Interviewer: The target is a bacterial type II toxin-antitoxin mRNA interferase toxin of the RelE/StbE family.

Target sequence: MTPYRLKIHKHVKKFLLSLSPEWRNRFYDKLEILRQNPRDSKQLDIKPMQGAGDAIYRLRIGQYRLIYQVVDQELVIFLMTAGSRGDVYK

Starting minibinder: MSKEERKEAIKLGKEVGKKLINIKDRDDLLDAAHKELIRLGQTKYMPDKMAYVVAAVQELQRQQ

Predicted starting complex, target first:
């Protein structure tokens, strides 16, 4: 299987740069797994994003989450946005 | 996010999405959604709200 290509929105890039090196490396490890299978619920804490249709998912990594869209026709995963737990504003 | 908060975020996404229906590029759409949510002071659960805006826009565009 050809891995999916990641297209990373600038807000996600900014988020990743704001992380400690340890957390950033954890994200990169999870993103490599995601590229191989964007729906790998066995290795990744992912769920469909309720109320957002059928192609948008949430990946949880510790206290953080990444929201992404899978575009199977293009073999692309679009990393849309990321952040900490949503009940705490920053 | 509570079930009630999710319902409100989805509703907000539809309302904001109507304003952005003419933006076809995914990167531009996310930029616009972010700016509009900031303008509205809607920063709690920002990642989720941005996703709902994009989902709403894509659904409206599909219906065109």
């Amino acid at each position: 299987m050809t891995p999916y290509r990641l297209k990373i929105h600038k807000h996600v890039k900014k988020f990743l740069l704001s992380l400690s090196p340890e957390w950033r490396n954890r994200f990169y490890d999870k993103l490599e797994i995601l590229r191989q299978n964007p729906r790998d619920s066995k290795q990744l804490d992912i769920k469909p994003m309720q109320g957002a249709g059928d192609a948008i998912y949430r990946l949880r990594i510790g206290q953080y989450r990444l929201i992404y869209q899978v575009v199977d026709q293009e073999l692309v995963i679009f990393l849309m946005t990321a952040g900490s737990r949503g009940d705490v504003y920053k | 996010m509570s079930k009630e908060e999710r319902k409100e975020a989805i509703k907000l996404g539809k309302e904001v999405g109507k304003k952005l229906i003419n933006i076809k590029d995914r990167d531009d759409l996310l930029d616009a959604a972010h700016k509009e949510l900031i303008r509205l002071g809607q920063t709690k659960y920002m990642p989720d709200k941005m996703a709902y805006v994009v989902a709403a826009v894509q659904e409206l565009q599909r219906q065109q």

All structures here are computed models, and the binding outcomes are predictions drawn from them, not measurements.

Do the binder substitutions P47->A and Y52->M improve the fit to the target?

Designer: No, predicted binding worsens sharply. In the parent sequence, both residues sit on helix 3. P47 touches target T81, while Y52 lies against target M49, G51 and A52 and hydrogen-bonds to the Q50 backbone. Methionine cannot donate that bond, but the variant has no reliable modeled placement, so the cause is uncertain.

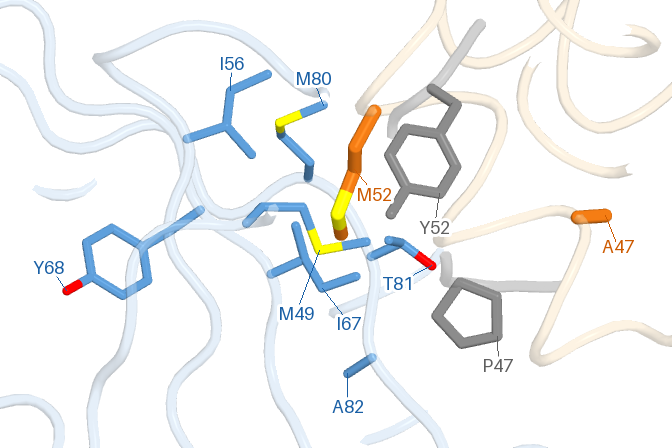
Y52->M and P47->A are overlaid on the parent's pose near target M49 and T81, with old side chains gray, new ones orange and target residues blue. In every panel, a dashed line is a polar contact in that particular model; the text counts only contacts that most of the models share.

Interviewer: With R26->N and Y52->I, does the binder attach better?

Designer: No, it is predicted to attach far less well. Position 26, on helix 2, still touches target F78, but I52 makes no lasting contact, and binder D48 loses target M49. The missing tyrosine is a plausible cause, though the pairing prevents proof.

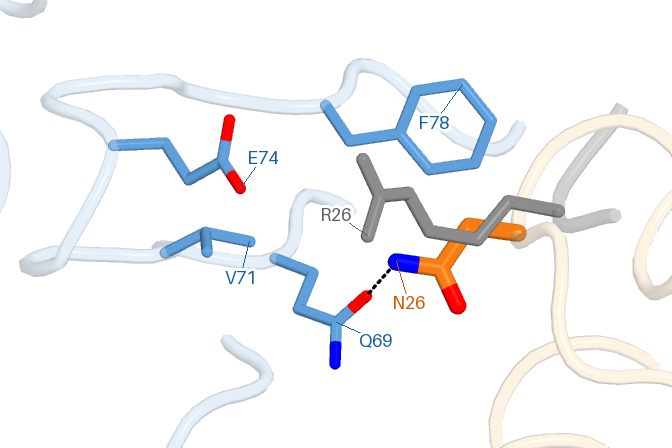
R26->N is shown near target Q69, V71, E74 and F78.

Interviewer: True or false: R6->M with D31->N outperforms the parent sequence.

Designer: False, the predictions tie. On helix 1, M6 still touches target Q50 but loses arginine's hydrogen bond. On helix 2, N31 keeps the hydrogen bond to target H9 but gives up the salt bridge to target K10. Neither lost interaction appears essential, and the parent sequence stays.

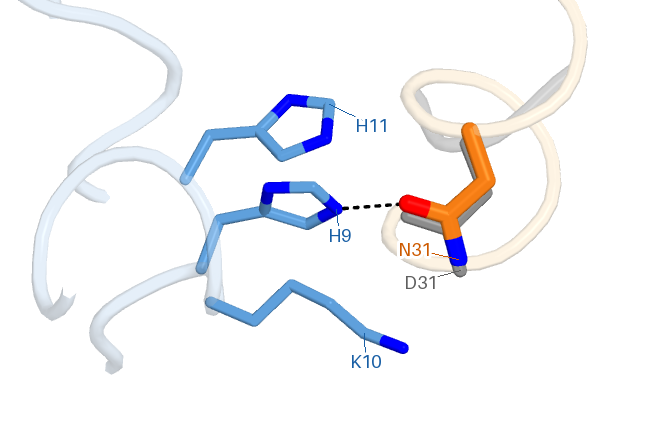
D31->N is shown beside target H9, K10 and H11.

Interviewer: Is binding stronger or weaker with A51->I?

Designer: Stronger, by prediction. Alanine on helix 3 reaches only target I67, whereas isoleucine also meets M49, I56 and M80. Filling this hydrophobic patch probably outweighs losses elsewhere, including binder D27's backbone hydrogen bond to target H9. This variant becomes the parent sequence.

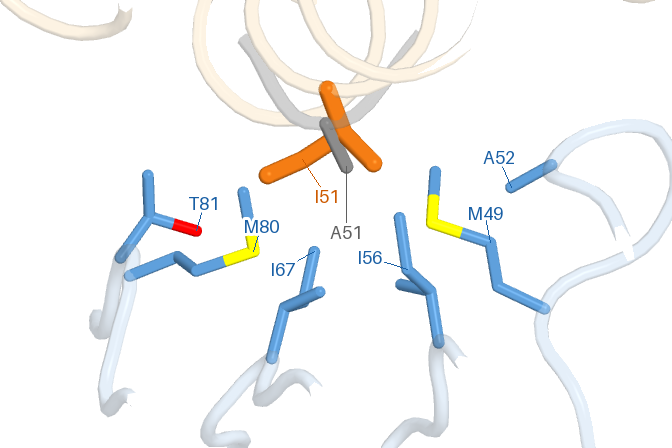
A51->I is shown among target M49, I56, I67 and M80.

Interviewer: Is I51->M predicted to strengthen or weaken binding?

Designer: It is predicted to weaken it greatly. Methionine touches the same target residues plus T81, but the binder shifts, and its R26 loses a salt bridge to target E74. The patch seems to select for shape as well as hydrophobicity, suiting a compact, branched side chain over a longer, flexible one. I51 stays.

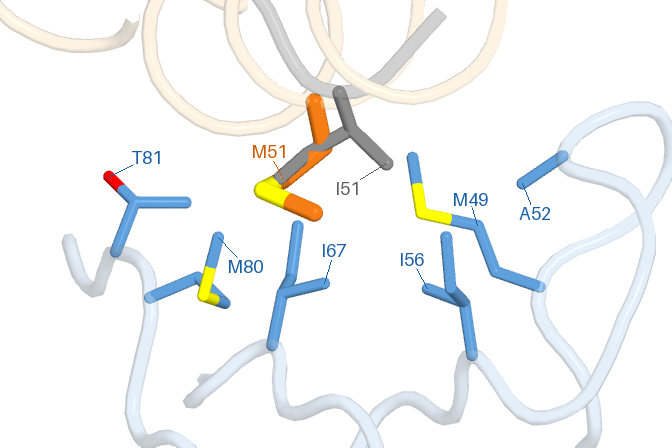
I51->M is shown among target M49, I56, I67, M80 and T81.

Interviewer: Would binding suffer with I38->K and P47->Q?

Designer: No, predicted binding improves. Position 38, on helix 2, has no persistent target contact before or after. P47 only grazes target T81, while glutamine rests against T81 and Y89 and hydrogen-bonds to the target's A82 backbone. A polar side chain with more reach may suit this spot, though the substitutions aren't separated. Both carry forward.

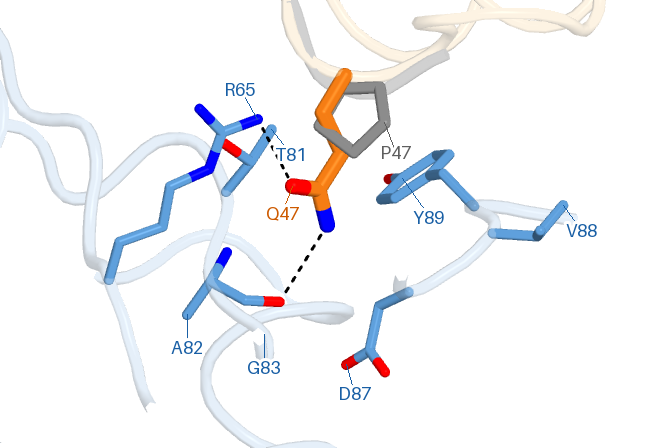
P47->Q is shown near target T81, A82 and Y89.

Interviewer: Do M50->F and A55->M improve complementarity?

Designer: No, modeled binding is much worse. On helix 3, position 50 trades target Y89 for M80 and T81, and position 55 reaches beyond target A52 to I56. Meanwhile, binder I10 loses target G51, and binder Y52 loses target A52. The added bulk may disturb the neighboring packing.

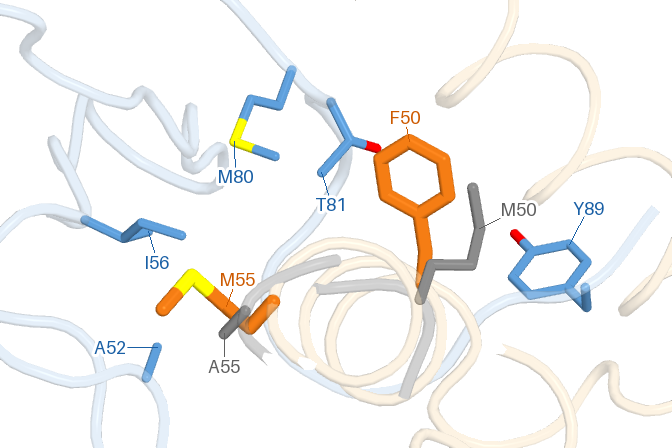
A55->M and M50->F are shown with target A52, I56, M80, T81 and Y89.

Interviewer: Does the binder attach better after L30->F and Q58->V?

Designer: No, it is expected to attach far more poorly. L30, on helix 2, nestles against target H9 and M80, and Q58, on helix 3, hydrogen-bonds to target Q69. Phenylalanine might crowd its site, and valine's side chain cannot hydrogen-bond, but there is no trustworthy complex to check either idea against.

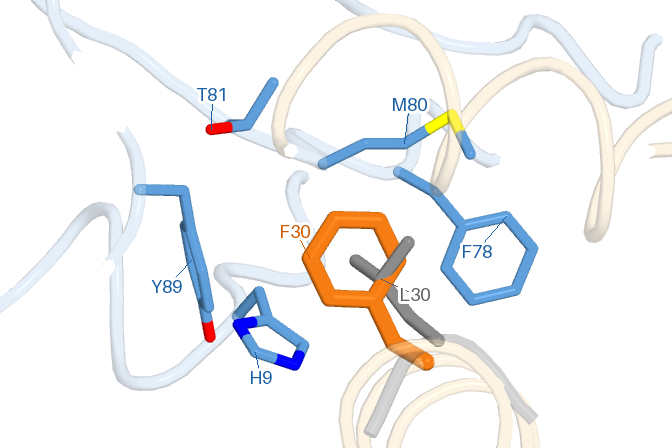
L30->F is shown near target H9, F78 and M80.

Interviewer: True or false: H34->I with Y52->L beats the parent sequence.

Designer: False, it is predicted to underperform. Position 34, on helix 2, touches target Y89 either way. L52 keeps target G51 and A52 but loses M49 and the bond to the Q50 backbone. This suggests that an aliphatic side chain does only part of tyrosine's job, although H34->I may contribute.

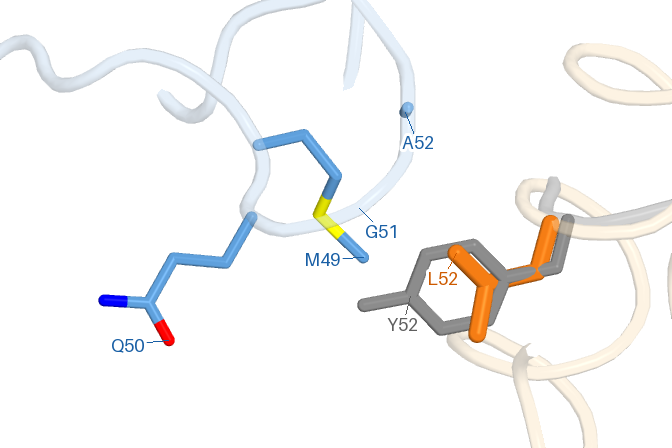
Y52->L is shown beside target M49, Q50, G51 and A52.

Interviewer: Stronger or weaker with K3->E and D27->F?

Designer: Stronger, in the models. Position 3, on helix 1, has no stable target contact in either form. On helix 2, D27 touches target H9 and F78, while phenylalanine also covers K7, I8 and M80. Binder R26 swaps its salt bridge to target E74 for a hydrogen bond to Q69 and contact with M80. The ring plausibly suits this partly hydrophobic strand surface, though its effect isn't isolated. Both substitutions join the parent sequence.

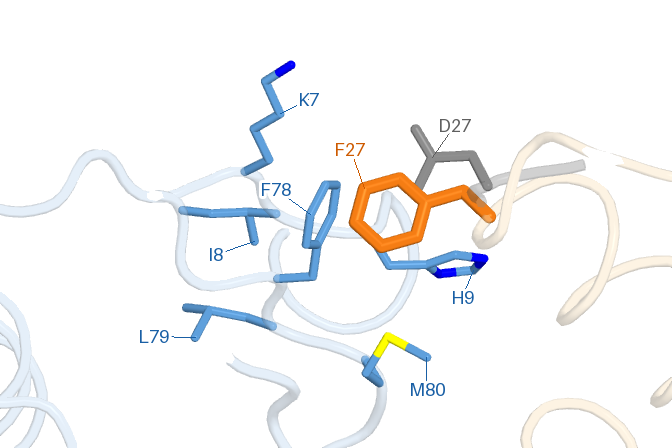
D27->F is shown with target K7, I8, H9, F78 and M80.

Interviewer: Should R26->K strengthen or weaken binding?

Designer: Neither; predicted binding stays about the same. Lysine preserves the hydrogen bond to target Q69 and the contacts with F78 and M80. Either long, positive side chain appears to serve, and R26 stays.

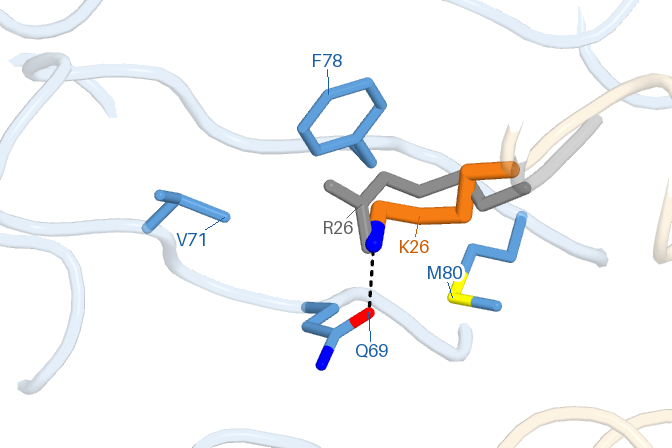
R26->K is shown near target Q69, F78 and M80.

Interviewer: Would L30->E with Q47->M hurt binding?

Designer: Yes, predicted binding suffers. E30 retains leucine's contacts with target H9 and M80, but placing a charge against methionine is probably costly. M47 touches target R65 and A82 as well as T81 and Y89, yet loses the backbone hydrogen bond. Either substitution could be responsible.

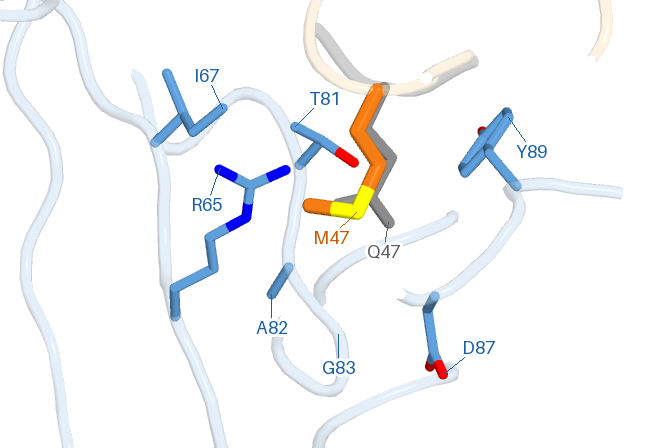
Q47->M is shown among target R65, T81, A82 and Y89.

Interviewer: Does Q47->N alone improve the fit?

Designer: No, computed binding is essentially unchanged. The shorter amide still meets target T81 and Y89 without bonding to the A82 backbone, and binder H34 loses its bond to the target's K90 backbone. Both bonds therefore look dispensable. The parent sequence keeps Q47.

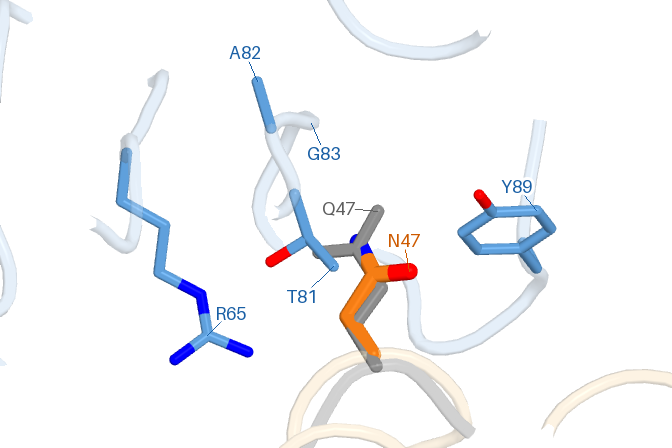
Q47->N is shown near target T81, A82 and Y89.

Interviewer: After R26->W and A55->M, does the binder hold on better?

Designer: No, its predicted hold is far weaker. In the parent sequence, R26 bonds to target Q69 and A55 sits against target A52. The variant finds no dependable placement, so contacts cannot explain the result. Crowding is conceivable, as both variants containing M55 fare badly, but neither tests it alone.

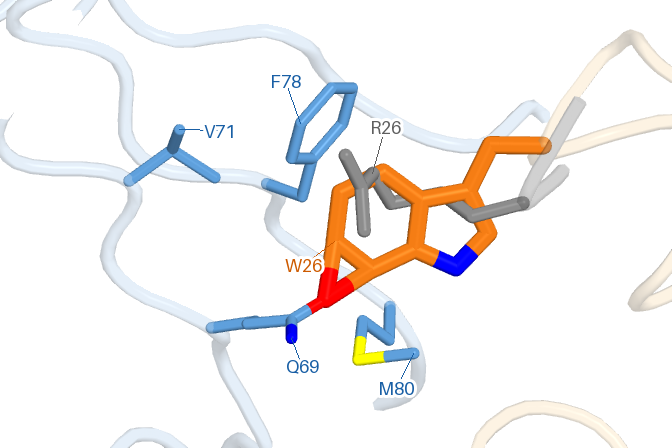
R26->W is shown near target Q69, V71, F78 and M80.

Interviewer: True or false: I10->V outperforms the parent sequence.

Designer: False, they are predicted to be about level. Both side chains reach target G51 from helix 1, so isoleucine's extra carbon seems to add little. I10 stays.

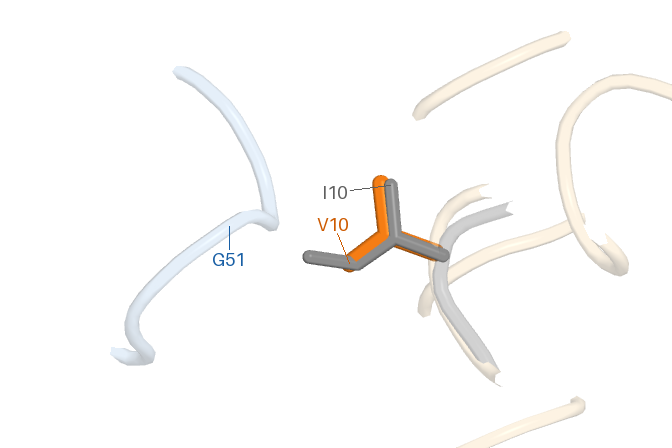
I10->V is shown beside target G51.

Interviewer: Is binding stronger or weaker with H34->Q and Q47->H?

Designer: Neither; the predictions are about equal. Q34 gives up target Y89 and the K90 backbone bond, only brushing H11. H47 keeps target T81 and gains K90, but loses Y89 and the A82 bond. Binder K44 and Y45 pick up target Y89 and V88, respectively, which may compensate. Neither substitution is kept.

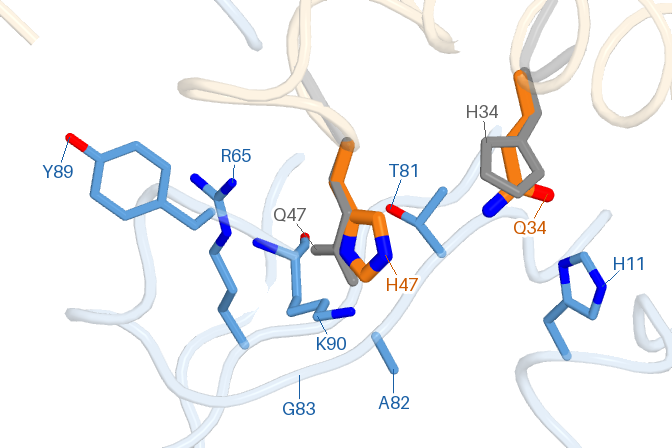
Q47->H and H34->Q are shown with target H11, T81, Y89 and K90.

Interviewer: Which design is best overall?

Designer: The one carrying K3->E, D27->F, I38->K, P47->Q and A51->I, which is predicted to bind far better than the start, with a confidently modeled interface.

Its sequence: MSEEERKEAIKLGKEVGKKLINIKDRFDLLDAAHKELKRLGQTKYMQDKMIYVVAAVQELQRQQ

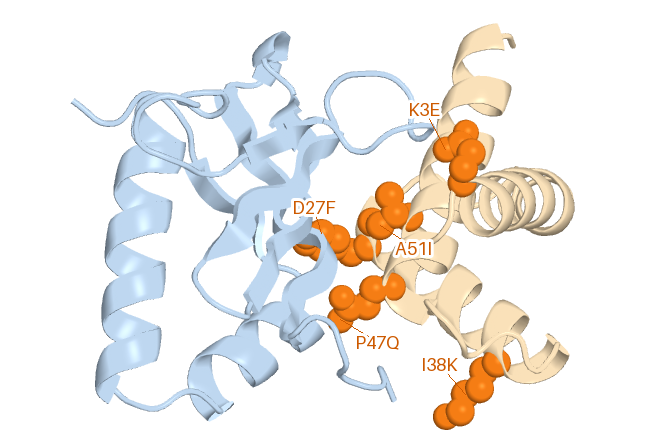
The whole final complex shows the target in pale blue and the binder in pale orange, with side chains that differ from the start as orange spheres.

Interviewer: What does this target want from a binder?

Designer: The predictions favor well-fitted hydrophobic packing from helices 2 and 3. The clearest case is isoleucine at binder position 51, against target M49, I56, I67 and M80. Paired substitutions also point to an aromatic ring at 27 beside target F78, leucine at 30, and tyrosine at 52 along the target's M49 to A52 loop.

Around that core, the models accept arginine or lysine at binder position 26, glutamine or asparagine at 47, and isoleucine or valine at 10. Individual polar bonds from binder positions 6, 31, 34 and 47 seem expendable.

The predictions argue against methionine at 51. Less certainly, because those substitutions come in pairs, they also discourage replacing Y52 or Q58, putting a charge or a ring at 30, and adding bulk at 26, 50 or 55.